# Side-chain changes in a minibinder against a Ktedonobacter aminopeptidase

The target was an aminopeptidase from Ktedonobacter sp., possibly a single domain of it: MQDIRIERWARTLVHYSLYIKAGDTVAIHATPLAAPLVEAVYRELLSVGAHPLPFIELESLEEILLREGNEQQLTKKSFVLAAAVEQCDARLFIASRSNTKALSSIKPERVSTRRKAFRDIYQISQKREQAGKFRWSSTLYPTTAYAQDAEMSLHNFEEFVFSVGR

The starting design was a 78-residue minibinder: MFFFSEDELEYFLQSGKRQLKKIEDDAKELAKEKGDKKSYKIIKELMKEFYEAVDKDKEKAMELFMLIRTAFELWPAN

Predicted complex (target, then binder):
């Protein structure tokens, strides 16, 4: 669905938040739940001559890995993500989860092991940001899960997000 | 894995606390310029929830940070 508010949102993220210019490579991290915003951001990036790199993932895949993976699989890092972190000019995180409690039944040690395995990737991002070669922004796409966390209906949560500034 | 490693989440929350102080100052000035104290109050209420969560539930704190940033970034466009 084309929503003019989503199109304005994408322009704000690309120009105000990330200061994207022609030639910039921009990684987009999201789930399919944020597809309308991902598409709007993608179009805006193309219109300014930037190069979008989408990382659109199913939430269930991480849950499956954490539940069923062996130690080597838990600590295996994506060389594709590593290359993106090392080379992208910007990363946009569009928080878009269907269940904010999906990992609550998984042993905390397994979650921690997986997250610690990405430490060197995080360090690359930090160094590049400090050197002025990388910027990032995050935003939250309104989903039922986030509306539940805010104790609102999804309709009311969407209106809340879009109502700031009128 | 999902969008943030544990170290990445900690890194973003540290950066987020600094950004929120700057956002609060900018939101106060924007509220004066637009005559819009209602939107400033909304952002301040979300910040209160962030600070209540930040030491108890880092993932919820990150969600709140992202929501505050989203609301503030949309404000100038509206």
């Amino acid at each position: 669905m084309q929503d003019i508010r989503i199109e304005r949102w994408a322009r704000t993220l690309v120009h105000y938040s990330l200061y994207i210019k022609a030639g910039d490579t921009v990684a987009i991290h999201a789930t399919p739940l944020a597809a309308p915003l991902v598409e709007a951001v993608y179009r805006e990036l193309l219109s300014v001559g930037a190069h979008p790199l989408p990382f659109i993932e199913l939430e269930s895949l991480e849950e499956i890995l954490l539940r069923e993976g062996n130690e080597q699989q838990l600590t295996k890092k994506s060389f594709v993500l590593a290359a993106a972190v090392e080379q992208c000019d910007a990363r946009l995180f569009i928080a878009s989860r269907s269940n904010t409690k999906a990992l609550s039944s998984i042993k905390p040690e397994r979650v921690s092991t997986r997250r610690k395995a990405f430490r060197d990737i995080y360090q690359i991002s930090q160094k590049r940001e400090q050197a002025g070669k990388f910027r990032w922004s995050s935003t939250l796409y309104p989903t039922t899960a986030y509306a539940q966390d805010a104790e609102m209906s999804l309709h009311n949560f969407e209106e809340f997000v879009f109502s700031v500034g009128r | 894995m999902f969008f943030f490693s544990e170290d990445e989440l900690e890194y973003f929350l540290q950066s987020g606390k600094r950004q929120l102080k700057k956002i609060e100052d900018d939101a106060k000035e924007l509220a004066k310029e637009k005559g819009d104290k209602k939107s400033y109050k909304i952002i301040k209420e979300l910040m209160k929830e962030f600070y209540e969560a930040v030491d108890k539930d880092k993932e919820k704190a990150m969600e709140l940070f992202m929501l505050i940033r989203t609301a503030f970034e949309l404000w100038p466009a509206n």

The target site combined aromatic and aliphatic surfaces (Trp9, Phe93, Trp136, Phe160 to Val164), a polar stretch of strand (Ser137 to Thr139) and charged helical residues (Arg115, Arg119, Glu129). The binder met it with an N-terminal loop and three helices.

All structures and binding outcomes here were computed, not measured. Each variant was built on the running best and compared with it, and its changes were carried forward only where stated.

## 1. Positions 4, 8, 59 and 63

With tyrosine in place of Phe4, lysine in place of Glu8, methionine in place of Glu59 and aspartate in place of Glu63, the binder was predicted to bind worse. Glu8 and Glu59 had formed salt bridges with target Arg91 and Arg115, which neither replacement could make. The variant could not be placed confidently on the target, so the cause remained uncertain.

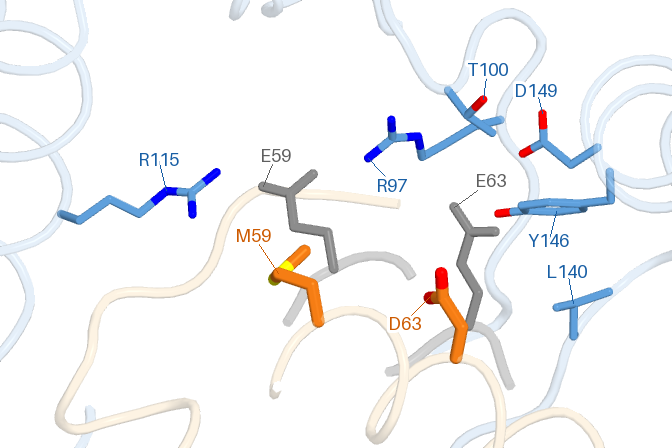
Aspartate 63 and methionine 59 near target Arg115, Tyr146 and Asp149, with old side chains gray, new ones orange and target residues blue. Here and below, any dashes link polar atoms that lie close in one sampled model; the text follows the consensus of the predictions, so the two can differ.

## 2. Positions 42, 63 and 66

Proline in place of Ile42, histidine in place of Glu63 and tyrosine in place of Met66 left predicted affinity about level. In helix 2, proline gave up packing on target Phe160. In helix 3, histidine removed a like charge near target Asp149, while tyrosine kept most of methionine's contacts. Gains and losses may have cancelled.

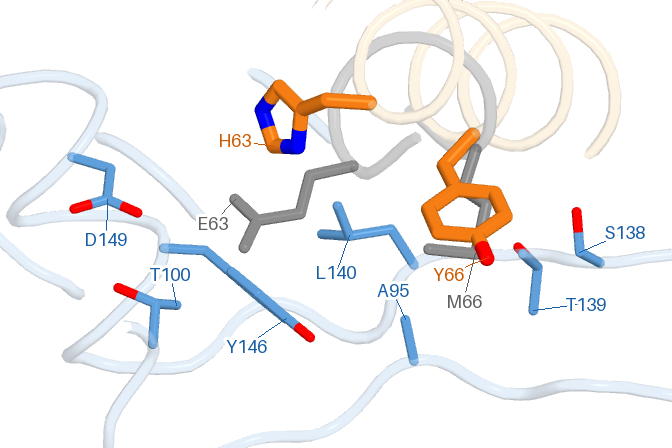
Tyrosine 66 and histidine 63 near target Ser138, Leu140 and Asp149.

## 3. Positions 19, 66 and 75

Tryptophan in place of Gln19, leucine in place of Met66 and serine in place of Trp75 were together predicted to be harmless. The new tryptophan found no lasting partner, leucine retained target Ser138 and Leu140, and serine only grazed target Val164 and Gly165. The pose shifted, and new packing on target Phe160 may have compensated.

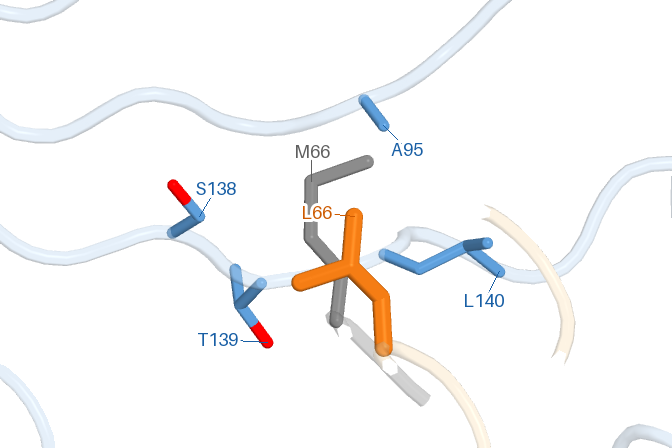
Leucine 66 beside target Ala95, Ser138, Thr139 and Leu140.

## 4. Position 11

Tryptophan in place of Tyr11, in helix 1, had a neutral predicted effect. The larger ring kept the hydrogen bond to target Glu129 and the packing on Gln126, and exchanged Tyr122 for Ser125 and Trp136. Touching more of the target brought no evident advantage.

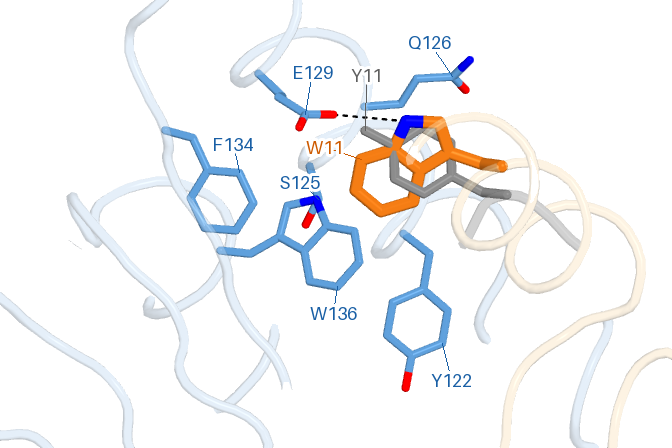
Tryptophan 11 among target Tyr122, Gln126, Glu129 and Trp136.

## 5. Position 66

Predicted affinity rose sharply with glutamine in place of Met66, and this variant became the running best. Methionine had packed on target Ala95, Ser138, Thr139 and Leu140. Glutamine kept all but Ala95 and added a hydrogen bond to Ser138. Its amide probably suited this hydroxyl-bearing strand, offering similar reach and a bond that neither tyrosine nor leucine had made.

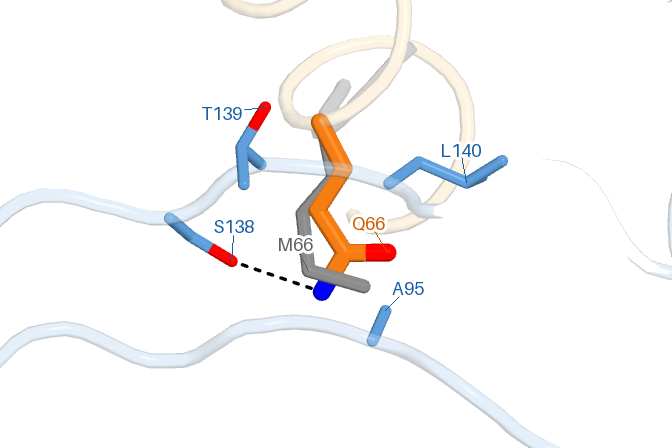
Glutamine 66 against target Ser138, Thr139 and Leu140.

## 6. Positions 4, 36 and 78

A variant with alanine in place of Phe4 and arginine in place of both Asp36 and Asn78, all in loops, was expected to be a weaker binder. Alanine lost the packing on target Phe93 and a backbone hydrogen bond to Arg115, and neither arginine engaged the target steadily. The missing ring was a plausible cause, though it was not tested alone.

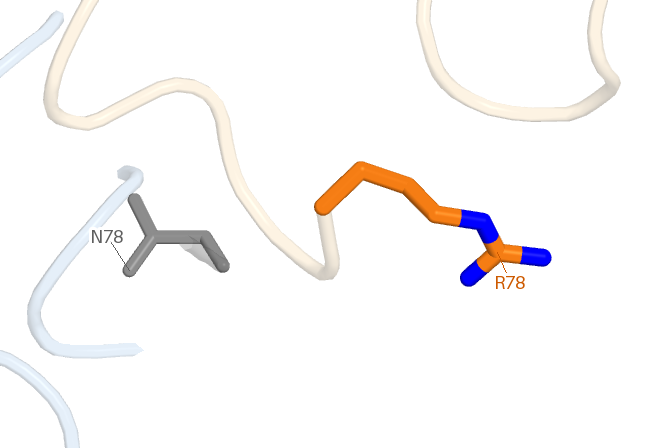
Arginine 78, with the old binder laid onto the new pose and no target residue close enough to draw.

## 7. Position 65

Tyrosine in place of Phe65, in helix 3, was predicted to be harmful. The ring still lay on target Trp136 and now reached Ser138, but binder Glu73 lost its hydrogen bond to target Ser137. The added hydroxyl may have disturbed this polar region without forming a bond of its own.

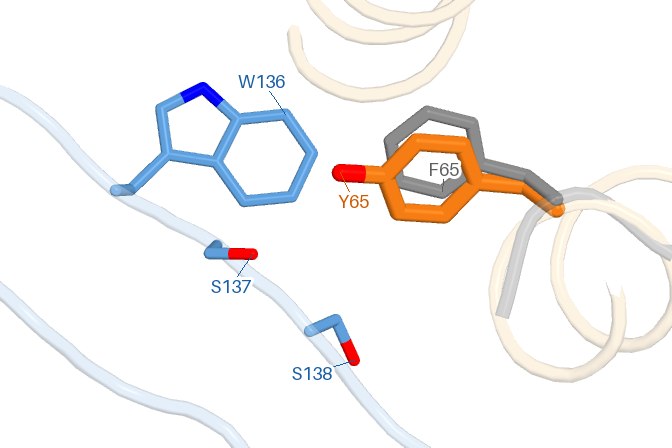
Tyrosine 65 beside target Trp136, Ser137 and Ser138.

## 8. Positions 7, 46, 67 and 78

Valine in place of Asp7, tyrosine in place of Leu46, methionine in place of Leu67 and isoleucine in place of Asn78 had a negative predicted effect. Tyrosine gained packing on target Phe160, isoleucine reached Thr12, and methionine kept leucine's partners. Valine, however, forfeited helix 1's salt bridge to target Arg119, and the N-terminal loop lost contacts, perhaps outweighing the gains.

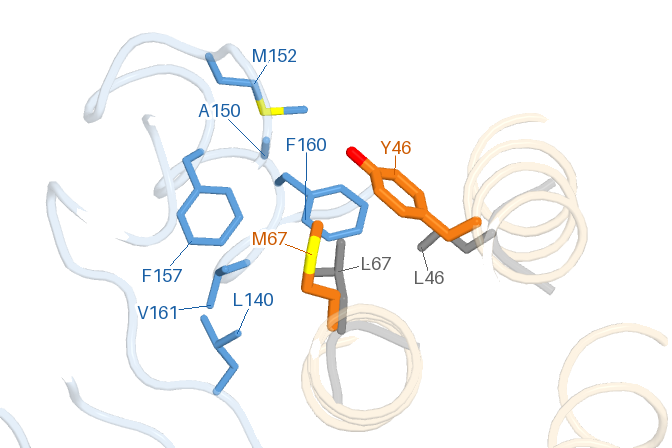
Methionine 67 and tyrosine 46 near target Phe157 and Phe160.

## 9. Positions 11, 19 and 26

With arginine in place of Tyr11, tryptophan in place of Gln19 and phenylalanine in place of Asp26, predicted affinity fell steeply. These helix 1 residues had hydrogen-bonded to target Glu129, the Trp136 backbone and Tyr16, respectively. Disturbing them together may have unseated the helix, but no reliable pose emerged to show this.

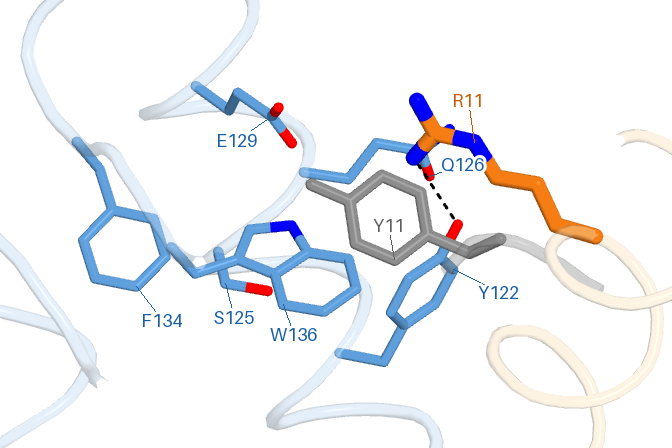
Arginine 11 near target Tyr122, Gln126 and Glu129.

## 10. Position 11

Tryptophan in place of Tyr11, now on the Gln66 background, was predicted to bind far worse. It kept all of tyrosine's partners, including the bond to target Glu129, while binder Phe3 lost target Leu103 and Val111. These contacts hardly explained so large a drop. The contrast with variant 4 suggested that the change depended on its background.

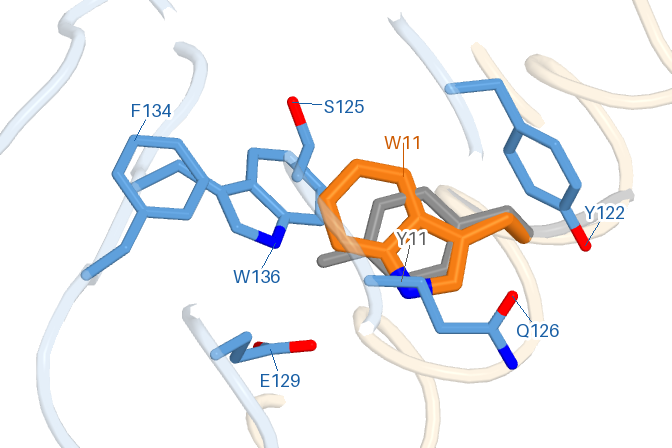
Tryptophan 11 beside target Tyr122, Ser125, Gln126 and Glu129.

## 11. Position 67

The predicted effect of phenylalanine in place of Leu67 was negative. From helix 3, leucine had packed on target Phe157 and Phe160, whereas the ring kept Phe157 and traded Phe160 for Leu140. A rigid aromatic side chain may have fitted this hydrophobic patch less well.

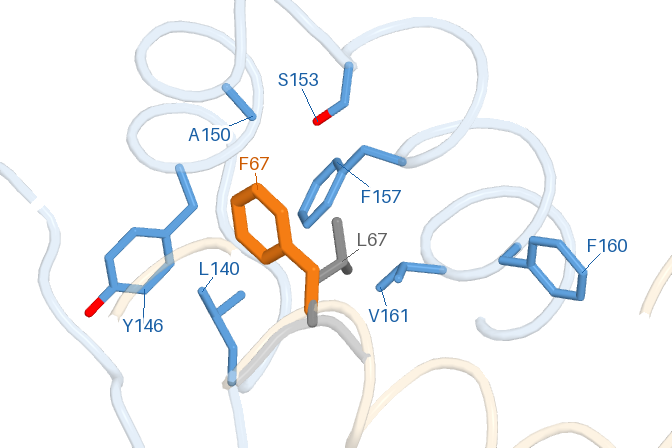
Phenylalanine 67 among target Leu140, Phe157 and Phe160.

## 12. Positions 3, 12, 66 and 71

Leucine in place of Phe3, methionine in place of both Phe12 and Gln66, and leucine in place of Ala71 gave a variant predicted to bind worse. Leu71 added packing on target Phe160 and Val161, but Leu3 lost target Leu103 and Val111, and Met12 lost Phe93. Met66 gave up the hydrogen bond to target Ser138, a likely contributor given variant 5.

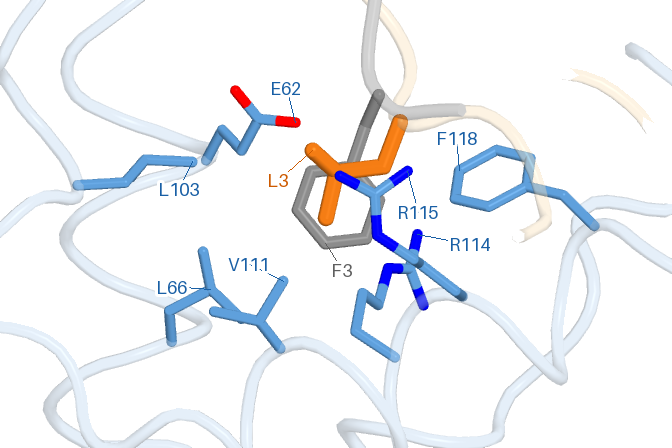
Leucine 3 near target Glu62, Arg114, Arg115 and Phe118.

## 13. Positions 1, 5, 71 and 74

Glutamine in place of Met1, aspartate in place of Ser5, leucine in place of Ala71 and asparagine in place of Leu74 were predicted to be helpful, and this variant became the running best. In the loop, Gln1 and Asp5 kept the contacts with target Arg97 and Arg115, with aspartate bringing a complementary charge. In helix 3, Leu71 extended from target Val164 to Phe160 and Val161, while Asn74 released Val161 but kept Trp9 and Phe162. Fuller hydrophobic packing may have helped, although no change was isolated.

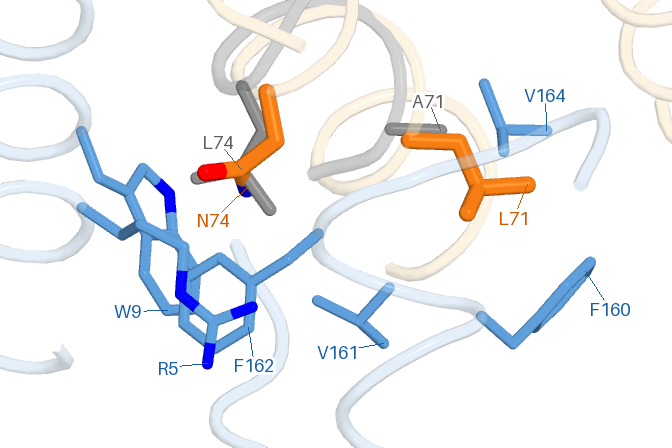
Asparagine 74 and leucine 71 beside target Trp9, Phe160, Val161 and Val164.

## 14. Positions 3, 11 and 12

With asparagine in place of Phe3, tryptophan in place of Tyr11 and methionine in place of Phe12, the design was expected to be a stronger binder and became the running best. Asn3 left target Phe93, Met12 kept both Phe93 and Trp136, and Trp11 packed on Glu129 without hydrogen-bonding to it. Meanwhile, binder Gln1 gained backbone hydrogen bonds to target Ile94 and Ser96. The gain may have come from a resettled loop, and could not be assigned to tryptophan, which had never helped alone.

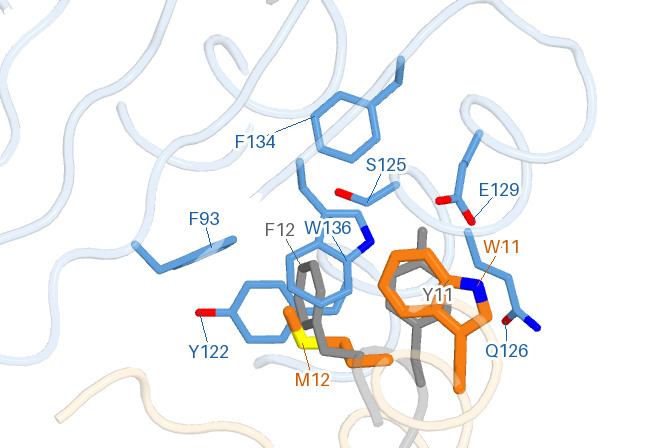
Tryptophan 11 and methionine 12 near target Phe93, Glu129 and Trp136.

## 15. Position 69

Predicted affinity fell with tyrosine in place of Arg69, in helix 3. Arginine had hydrogen-bonded to target Ser17 and Ser137, whereas tyrosine merely packed on Ser17. Bridging the two serines probably required arginine's flexible reach and multiple donors.

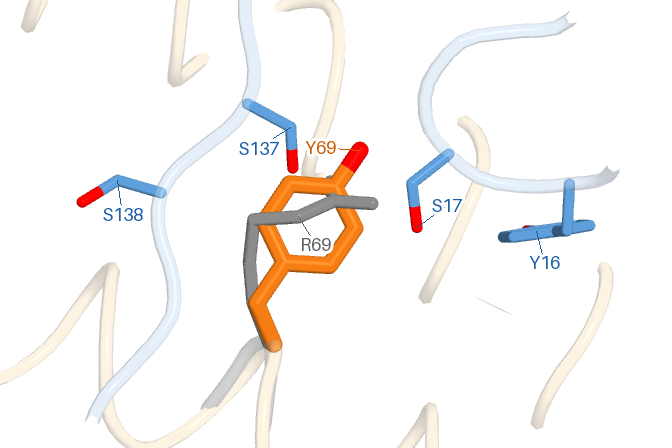
Tyrosine 69 near target Tyr16, Ser17 and Ser137.

## 16. Positions 1, 12 and 74

Asparagine in place of Gln1, with leucine in place of both Met12 and Asn74, was predicted to be very harmful. The shorter Asn1 lost the hydrogen bonds to target Ile94 and Ser96, making backbone bonds to Arg97 and Tyr146 instead. Leu12 lost target Phe93, while Leu74 regained Val161. Weaker anchoring on the target's Phe93 to Ser96 stretch was one possible explanation.

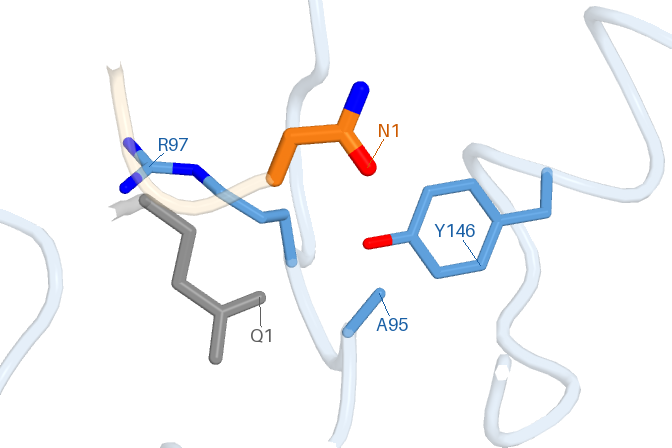
Asparagine 1 near target Ala95, Arg97 and Tyr146, with the old binder laid onto the new pose.

## The resulting design and the target's preferences

Variant 14 was the overall best, with a confidently modelled interface and far better predicted binding than the start. It carried Gln1, Asn3, Asp5, Trp11, Met12, Gln66, Leu71 and Asn74.

Its sequence was: QFNFDEDELEWMLQSGKRQLKKIEDDAKELAKEKGDKKSYKIIKELMKEFYEAVDKDKEKAMELFQLIRTLFENWPAN

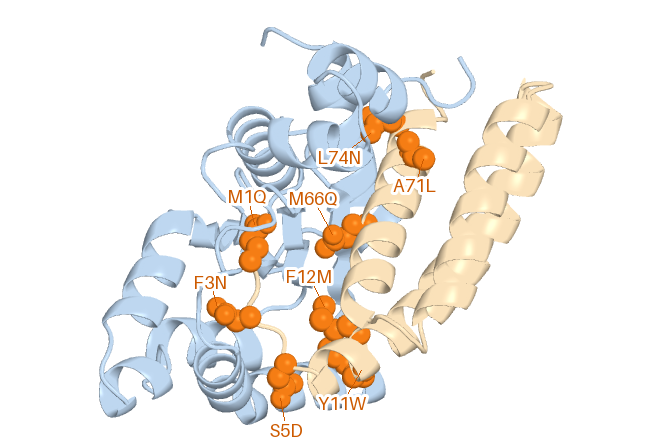
The final complex, with the target pale blue, the binder pale orange and side chains that differ from the start as orange spheres.

The predictions most clearly favored hydrogen-bonding side chains from helix 3 against the target's serines: glutamine at 66 for Ser138, and arginine at 69 for Ser17 and Ser137. Beside them, they favored phenylalanine at 65 on target Trp136 and leucine at 67 on Phe160.

Evidence from combined changes was less direct. It favored leucine at 71 on the target's Phe160 to Val164 patch, glutamine at 1 along Ile94 to Ser96, and phenylalanine at 4 and methionine at 12 on Phe93. Acidic residues at 5, 7 and 59 complemented target Arg115 and Arg119.

The predictions argued against tyrosine at 65 or 69, phenylalanine at 67, and replacing helix 1's hydrogen-bonding residues all at once. Tryptophan at 11 depended on its background, and extra contacts alone were a poor guide to predicted affinity.